# Mutations in a minibinder designed against barstar

The target was barstar, the ribonuclease (barnase) inhibitor, from Bacteroidota.

Target sequence: MEKQITIDGNRITSITSFYEEINRVFMTGEDWQLGNSLDAFNDLLYGGFGAIKSDEPVTLLWHNMDKSRQALGHAATRQYYEEKLLPESPFNKEHFREKLDELDRGEGQTYFDILLEIIADHPNIRLRPADE

Starting binder sequence: MKSNKNFQKLSREEKIEFIARRVAKELKIGEISIEIALEHFQNLSRYEFGVSKEFEKIAEKIREVLEKFQKGEITEEEFVEEIVKLMLSLQ

Computed backbone of the complex, before any changes:
């Protein structure tokens, strides 16, 4: 029987609440919190800390996944890139302006699309939507 | 985005090299900050060595290496070699 980990899409209304849910689901047994970044989420999925202890096969059951897709859609993604473009930001402004322009043209990925791509890059993880 | 299809089957040194090369590429184009880059190595230390408190002993050295790489003072190969040396010192 494959290990099953459930993400509650009803709790996800923003990028911030997505990482709150990830920490709630995956990091309960740890005395530290996973960082709020795509990079940290990718690191989590390798397995070896948090709820995934090894390279064991895991099913991620994502309840109300369509709600999460909407919450992490175009508007949330646009705001994310705008924050990278703030003057005090340490990120490459030219790089993120290109990302923002792609998004505005309808050619870019939403934040949700990027999360799906990260999950798909980990062969031990199988994503399953669980709609109601 | 390229990921490691068989990351878990890599040797410890190979895992460190894989993450270091990814960090180097992302840092060079400015997609990640020094802080996110450092987090990668902290997470890797937890993955490979368990408790991360020993990581604090090398964290500032890793930050110095990250900064040198970002400034272009060392090559990607030099960066990878230094990161591997520092991470393996946690064994």
């Amino acid at each position: 029987m494959e290990k099953q980990i459930t993400i509650d899409g009803n709790r996800i209304t923003s990028i911030t609440s997505f990482y709150e849910e990830i920490n709630r689901v995956f990091m309960t047994g740890e005395d530290w919190q996973l960082g709020n970044s795509l990079d940290a989420f990718n690191d989590l999925l390798y397995g070896g800390f948090g709820a995934i202890k090894s390279d064991e096969p895991v099913t991620l059951l994502w309840h109300n996944m369509d709600k999460s897709r909407q919450a992490l859609g175009h508007a949330a993604t646009r705001q994310y890139y705008e924050e990278k473009l703030l003057p005090e930001s340490p990120f490459n402004k030219e790089h993120f302006r290109e990302k923002l322009d792609e998004l505005d043209r309808g050619e870019g990925q939403t934040y949700f699309d990027i999360l799906l791509e990260i999950i798909a890059d980990h062969p031990n993880i199988r994503l399953r939507p669980a709609d109601e | 985005m390229k990921s490691n299809k068989n990351f878990q089957k890599l040797s410890r040194e190979e895992k460190i090299e894989f993450i270091a090369r990814r960090v180097a590429k992302e840092l060079k184009i400015g997609e990640i900050s020094i802080e996110i880059a450092l987090e990668h190595f902290q997470n890797l230390s937890r993955y490979e060595f368990g408790v991360s408190k020993e990581f604090e002993k090398i964290a500032e050295k890793i930050r110095e290496v990250l900064e040198k790489f970002q400034k272009g003072e060392i090559t990607e190969e030099e960066f990878v070699e230094e990161i591997v040396k520092l991470m393996l010192s946690l064994q």

All structures were modeled, and all binding outcomes are predictions from those models rather than measurements.

## 1. Arg46→Tyr

Arg46, in the binder's second helix, lay against target Trp32. Replacing it with tyrosine was predicted to impair binding, so the starting design remained the running best. The ring touched target Trp32 and Phe49, and binder Glu39 gained a hydrogen bond to target Ser37. These gains did not explain the decline, though losing a positive charge near an acidic target may have mattered.

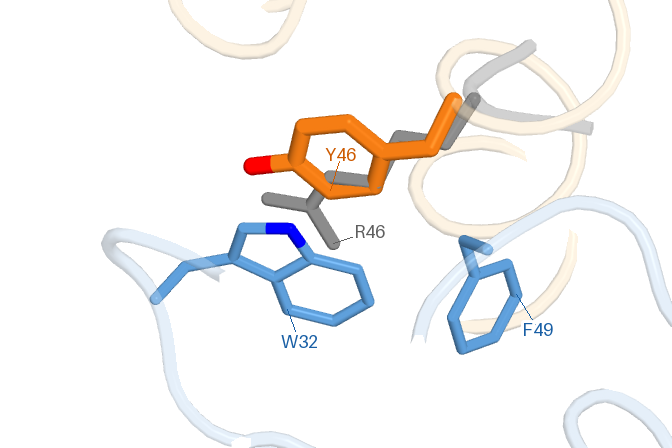
Arg46→Tyr beside target Trp32 and Phe49, with the old side chain gray, the new one orange and target residues blue. These views use one predicted model apiece and draw its polar contacts as dashes; the discussion ignores those that don't recur across predictions.

## 2. Phe7→Tyr

Phe7, in the binder's N-terminal loop, rested on target Tyr46. Adding a hydroxyl was computed to be highly unfavorable, and the mutation was dropped. No reliable complex emerged, leaving no contacts to explain why so small a change cost so much in this background.

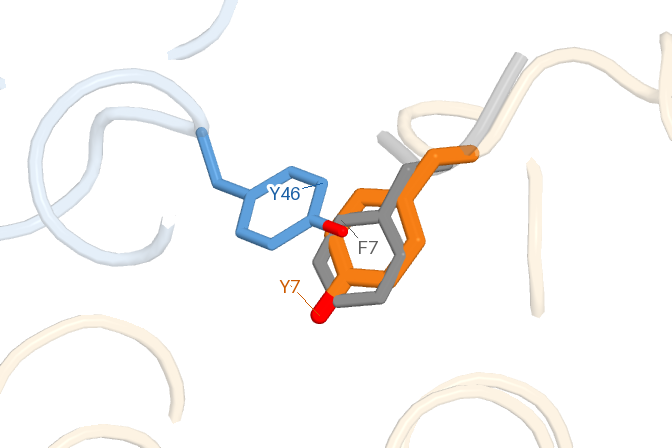
Phe7→Tyr, overlaid on the earlier pose, beside target Tyr46.

## 3. Ile32→Leu and Glu39→Arg

Binder loop residue Ile32 grazed target Asp39 and Phe91, while Glu39, in the second helix, hydrogen-bonded to the backbone of target Gly35. Together, the mutations were expected to reduce affinity sharply and were discarded. The binder could not be placed confidently, and the effects of altered branching and charge reversal could not be separated.

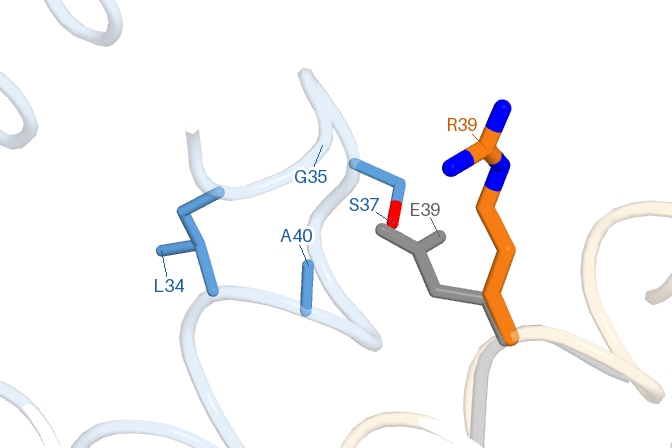
Glu39→Arg, overlaid on the earlier pose, near target Gly35 and Ser37.

## 4. Ser3→Glu

Ser3, near the binder's N-terminus, had no lasting contact with the target. Glutamate was predicted to be harmless but offered no gain and was not kept. It also made no stable contact, probably leaving its charge in solvent.

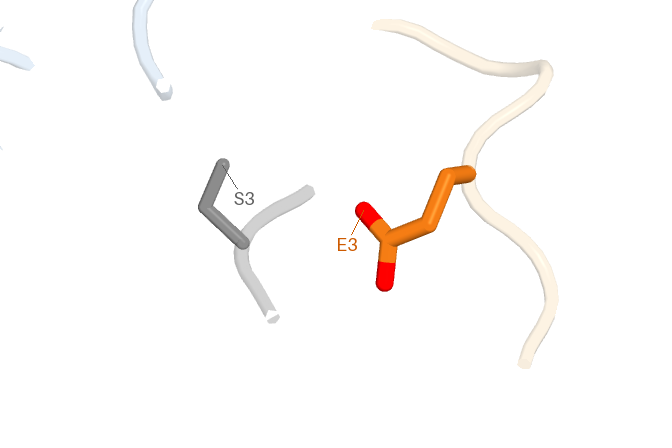
Ser3→Glu, with the old binder overlaid on the new pose and no target residue close enough to draw.

## 5. Ile19→Phe and Glu31→Gln

Ile19, in the binder's first helix, touched target Tyr46, and loop residue Glu31 lay against target His95. This pair was predicted to be very harmful and was rejected. The binding arrangement became uncertain. A larger ring might have crowded target Tyr46, but neither mutation was tested alone.

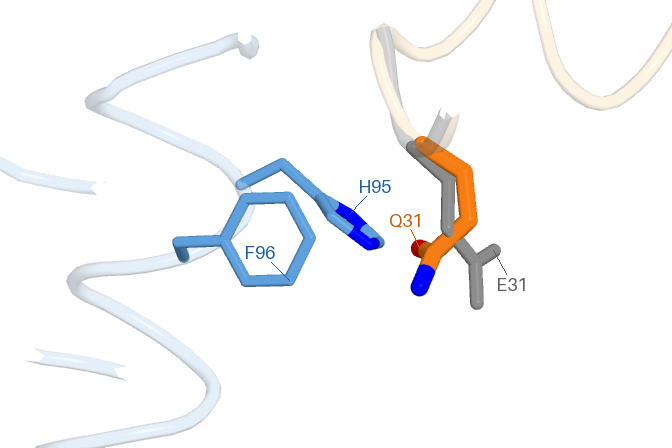
Glu31→Gln, overlaid on the earlier pose, beside target His95 and Phe96.

## 6. Gln8→Leu and Arg46→Tyr

Binder loop residue Gln8 hydrogen-bonded to the backbone of target Tyr46 and touched target Asp55; binder Arg46 met target Trp32. The double mutant was computed to be strongly unfavorable and was set aside. The new tyrosine again reached target Phe49, while leucine retained only the Asp55 contact. Since Arg46→Tyr alone had cost less, the missing backbone hydrogen bond probably added to the penalty.

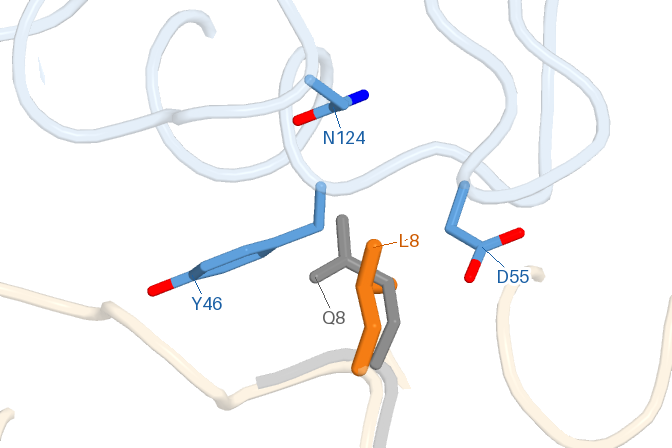
Gln8→Leu beside target Tyr46 and Asp55.

## 7. Tyr47→Arg

Tyr47, in the binder's second helix, lay across target Tyr46, Gly47 and Gly48. Arginine was expected to enhance affinity, and this mutant became the running best. It hydrogen-bonded to the backbones of target Asp43 and Gly47 and contacted Gly48 and Phe49. Binder Gln8 also reached target Gly47 and Ser54, and binder Lys9 formed a salt bridge with target Asp55. A flexible hydrogen-bond donor probably suited these backbone carbonyls better than a rigid ring.

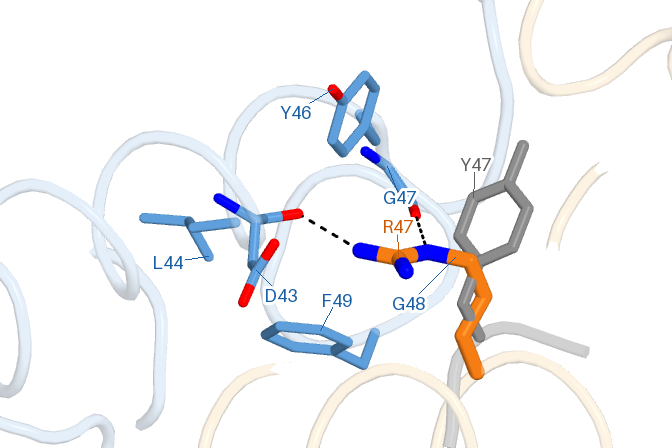
Tyr47→Arg among target Asp43, Gly47, Gly48 and Phe49.

## 8. Ile32→Phe

Binder Ile32 only brushed target Asp39 and Phe91. Phenylalanine was predicted to impair binding severely and was not retained. No dependable pose was found, perhaps because this loop needed isoleucine's particular shape; the mutant containing Leu32 had also lacked one.

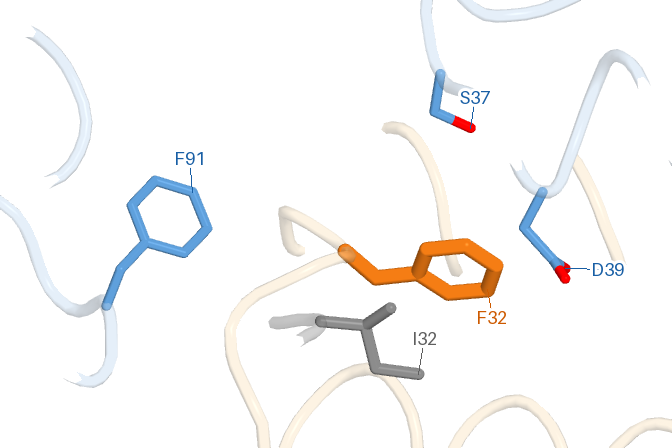
Ile32→Phe near target Ser37, Asp39 and Phe91.

## 9. Glu26→Gln and Ser33→Met

Glu26, in the binder's first helix, sat near the like-charged target Asp39, and loop residue Ser33 touched target Pro90 and Phe91. The combination was computed to be highly unfavorable and was abandoned. Gln26 hydrogen-bonded to Asp39, and Met33 kept serine's partners. However, binder Lys9 lost its salt bridge, Glu31 its hydrogen bond to target His95, and Arg47 its contact with target Gly48. A small shift of the binder may have outweighed the relieved repulsion, though neither mutation could be singled out.

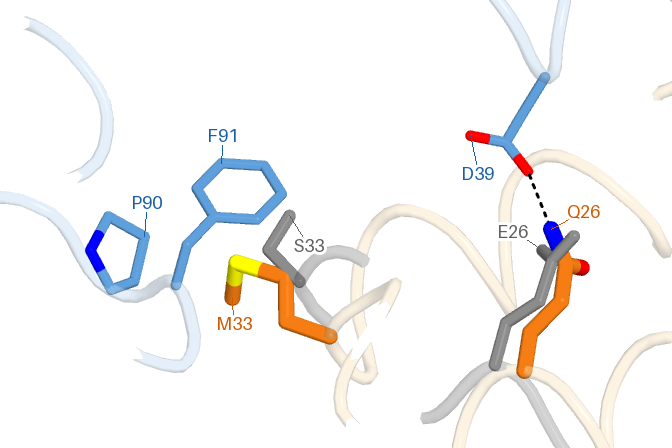
Glu26→Gln and Ser33→Met beside target Asp39, Pro90 and Phe91.

## 10. Glu39→Arg

Binder Glu39 hydrogen-bonded to target Ser37 and the backbone of Gly35. Reversing its charge was expected to reduce affinity greatly, so glutamate stayed. Arginine merely skimmed target Gly35 and Asp43. Binder Asn4 gained contact with target Asp121, but Gln8 and Lys9 lost the interactions acquired in mutant 7. Despite the target's acidity, this site apparently needed a hydrogen-bond acceptor.

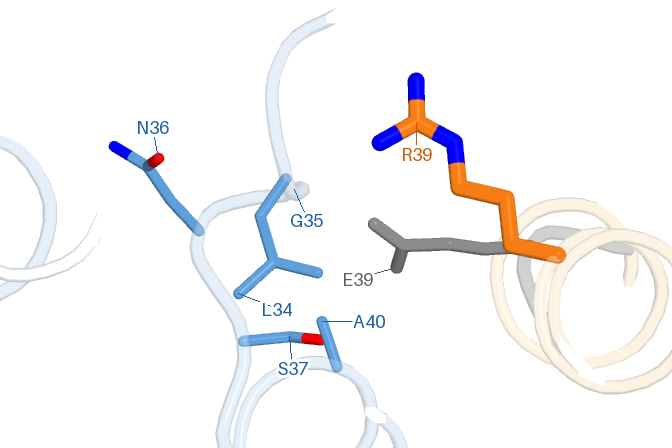
Glu39→Arg beside target Gly35 and Ser37.

## 11. Ser33→Phe and Arg47→Gln

Binder Ser33 rested on target Pro90 and Phe91, and binder Arg47 bonded to the backbones of target Asp43 and Gly47. Changing both was predicted to be very harmful, and neither change was kept. The model gave no trustworthy complex. An aromatic ring may have been too bulky for serine's place, although this pair alone could not establish that.

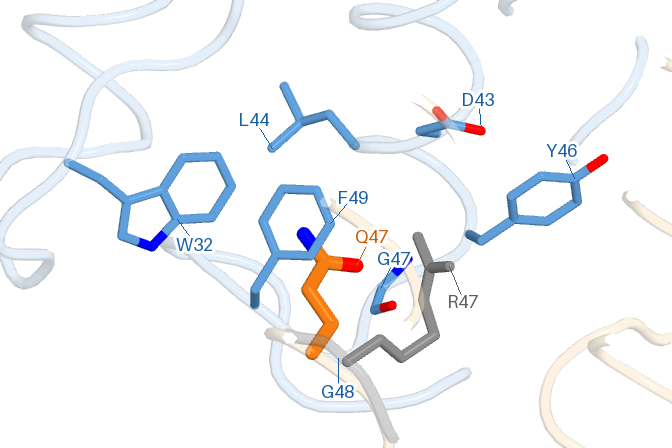
Arg47→Gln, overlaid on the earlier pose, near target Asp43, Gly47 and Phe49.

## 12. Glu31→Leu

Binder Glu31 lay against target His95 and hydrogen-bonded to it. Leucine was computed to be neutral and was not adopted. It touched target His95 and Phe96, while binder Ser33 lost contact with target Pro90. Added nonpolar contact plausibly offset the lost hydrogen bond.

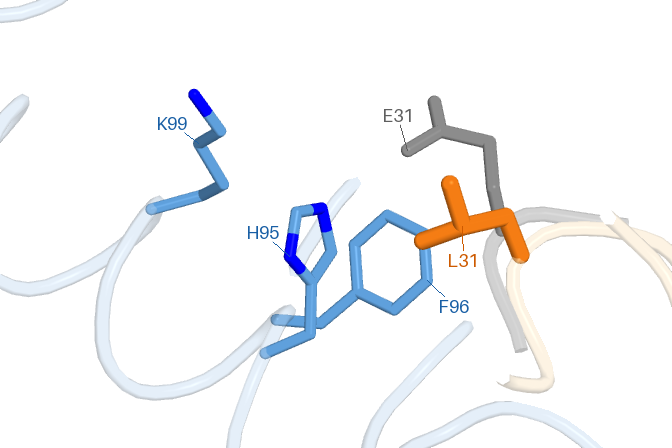
Glu31→Leu beside target His95 and Phe96.

## 13. Ser33→Phe and Ile36→Tyr

Binder Ser33 contacted target Pro90 and Phe91; Ile36, in the second helix, contacted target Asp39 and Phe91. Two aromatic replacements were predicted to impair binding greatly and were rejected. The binder had no well-defined placement, possibly because the rings crowded target Phe91. Their separate contributions were unknown.

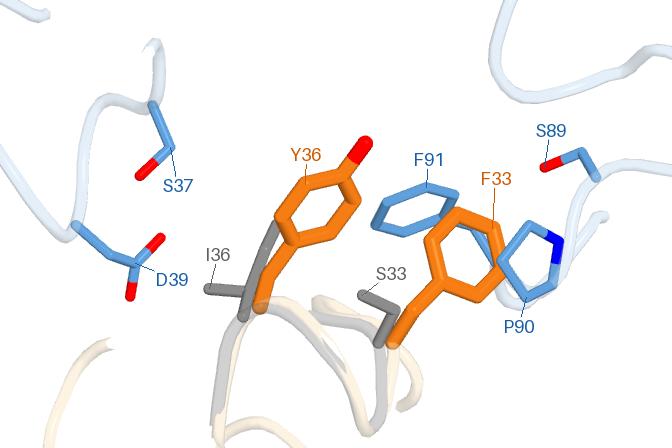
Ser33→Phe and Ile36→Tyr, overlaid on the earlier pose, near target Asp39, Pro90 and Phe91.

## 14. Arg47→Gln

Binder Arg47 bonded to the backbones of target Asp43 and Gly47 and touched Gly48 and Phe49. Glutamine was expected to leave affinity about unchanged, and arginine was retained. It touched target Gly47 and preserved that backbone bond, suggesting that hydrogen bonding mattered more than charge. This also implicated Ser33→Phe in the decline of mutant 11.

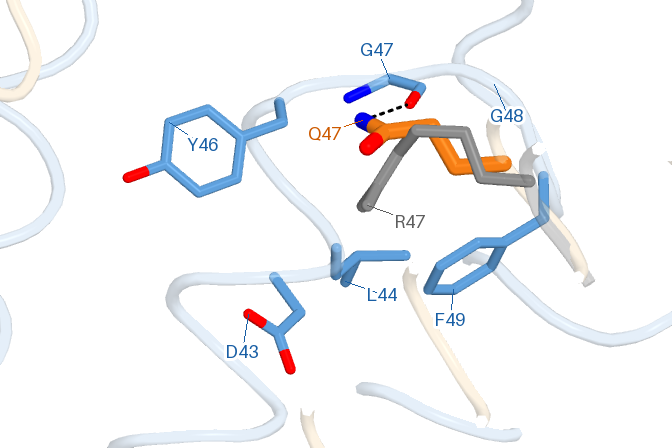
Arg47→Gln beside target Asp43, Gly47 and Phe49.

## 15. Gly30→Gln

Gly30, in the loop between the binder's first two helices, formed a backbone-to-backbone hydrogen bond with target Asn92. Glutamine was computed to be strongly unfavorable and was dropped. No convincing pose remained. The loop may have required a backbone conformation that glycine adopts most easily.

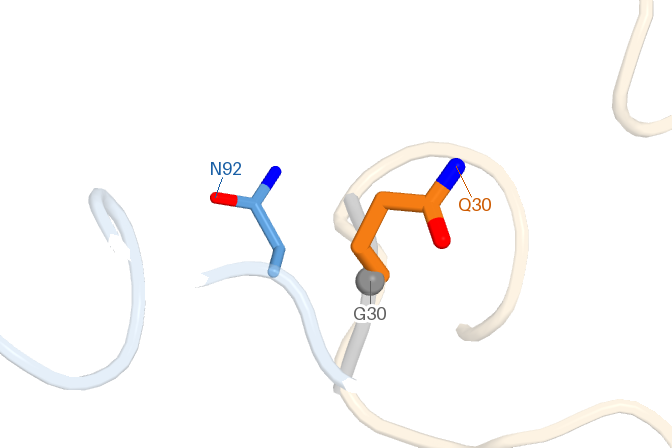
Gly30→Gln, overlaid on the earlier pose, beside target Asn92.

## 16. Lys2→Leu and Glu31→Leu

Binder Lys2 had no persistent target partner, whereas Glu31 hydrogen-bonded to target His95. The two leucines were predicted to be harmless, and the running best stood. Leu2 stayed unengaged, and Leu31 again met target His95 and Phe96. Binder Asn4 reached target Asp121, while binder Gln8, Phe18 and Ser33 lost some contact. The resemblance to mutant 12 suggested that position 2 mattered little.

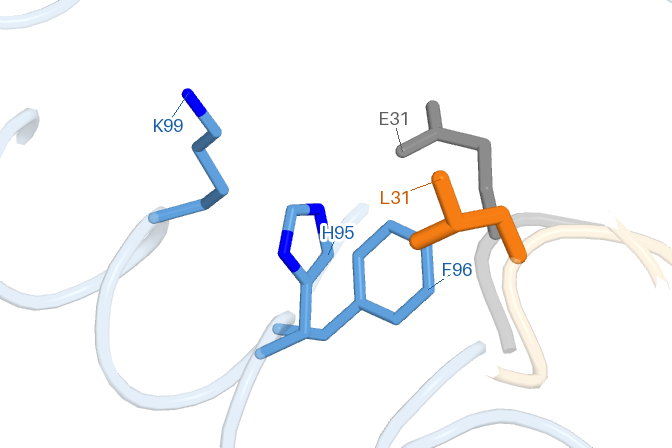
Glu31→Leu near target His95, Phe96 and Lys99.

## 17. Asn4→Tyr and Arg47→Tyr

Asn4, in the binder's N-terminal loop, hydrogen-bonded to target Tyr46, and binder Arg47 engaged the target backbone. This pair was expected to reduce affinity markedly and was discarded. The complex could not be modeled with confidence. Because the starting design had accommodated Tyr47, the bulky ring at position 4 was the likelier cause.

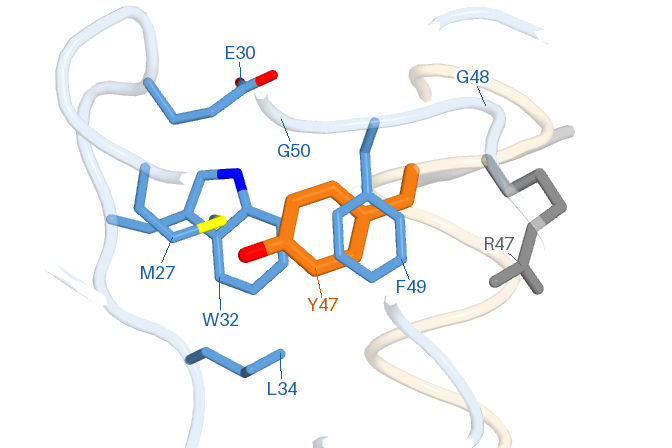
Arg47→Tyr, overlaid on the earlier pose, near target Trp32, Gly48 and Phe49.

## 18. Asn4→Ser

Binder Asn4 made a hydrogen bond with target Tyr46. Shortening it to serine was computed to be neutral, and asparagine stayed. Serine only grazed target Pro123, and binder Lys9 lost its salt bridge to target Asp55. Both lost interactions therefore seemed dispensable in this background.

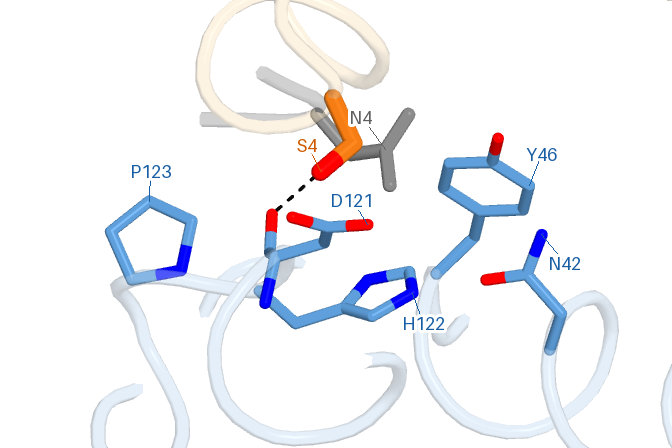
Asn4→Ser near target Tyr46, Asp121 and Pro123.

## 19. Phe7→Tyr and His40→Gln

Binder Phe7 rested on target Tyr46, while His40, in the second helix, touched and hydrogen-bonded to target Asp39 and Asp43. Together, the mutations were predicted to improve binding, making this the running best. Tyr7 stayed on target Tyr46, and Gln40 contacted only target Asp39. Binder Asn4 gained hydrogen bonds to target Asn42 and Asp121, although Gln8 and Lys9 lost their gains from mutant 7. Firmer N-terminal anchoring may have driven the improvement. Neither mutation could be credited alone: Phe7→Tyr had been predicted to be very harmful in the starting design, so its effect apparently depended on context.

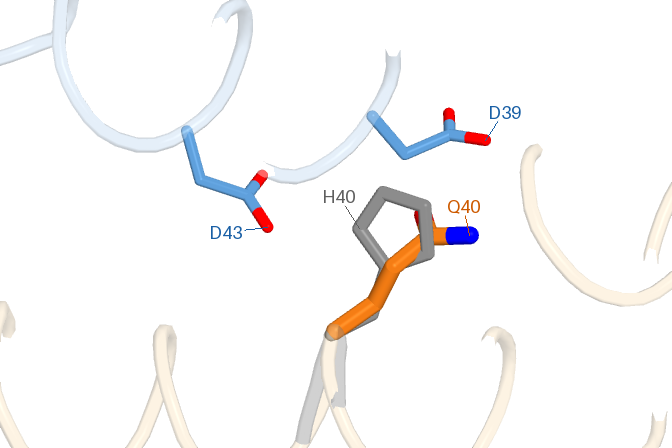
His40→Gln beside target Asp39 and Asp43.

## The final design and what the predictions favored

Mutant 19, carrying Phe7→Tyr, His40→Gln and Tyr47→Arg, was the best overall. Its interface was confidently modeled, and it was predicted to bind far better than the starting design.

Final binder sequence: MKSNKNYQKLSREEKIEFIARRVAKELKIGEISIEIALEQFQNLSRREFGVSKEFEKIAEKIREVLEKFQKGEITEEEFVEEIVKLMLSLQ

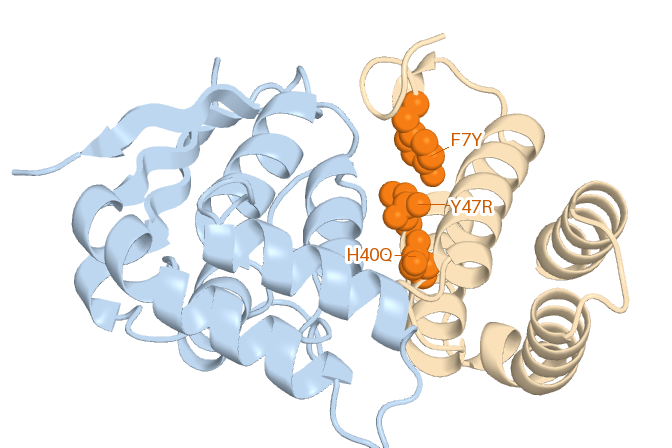
The final complex, with the target pale blue, the binder pale orange and side chains that differ from the start as orange spheres.

The predictions favored a binder that surrounded target Tyr46 and supplied polar partners to the acidic surface beside it. Binder Asn4, Tyr7 and Gln8 gathered around that tyrosine, with Ser3 and Asn4 also bonding to target Asp121. Binder Arg22, which was never varied, formed salt bridges with target Asp39 and Asp43, and binder Asn43 hydrogen-bonded to the latter.

Along the binder's second helix, the models preferred an acceptor at position 39 for target Gly35 and Ser37, arginine over tyrosine at 46 against target Trp32, and a flexible donor at 47, either arginine or glutamine, for the target backbone. The preceding loop fared best with Gly30 bonding to target Asn92, isoleucine at 32 and a small residue at 33 beside target Pro90 and Phe91. Position 31 tolerated glutamate or leucine.

The predictions argued against added bulk at binder positions 4, 30, 32 and 33, charge reversal at 39, and loss of the hydrogen-bonding side chain at 8, although some of that evidence came from paired mutations.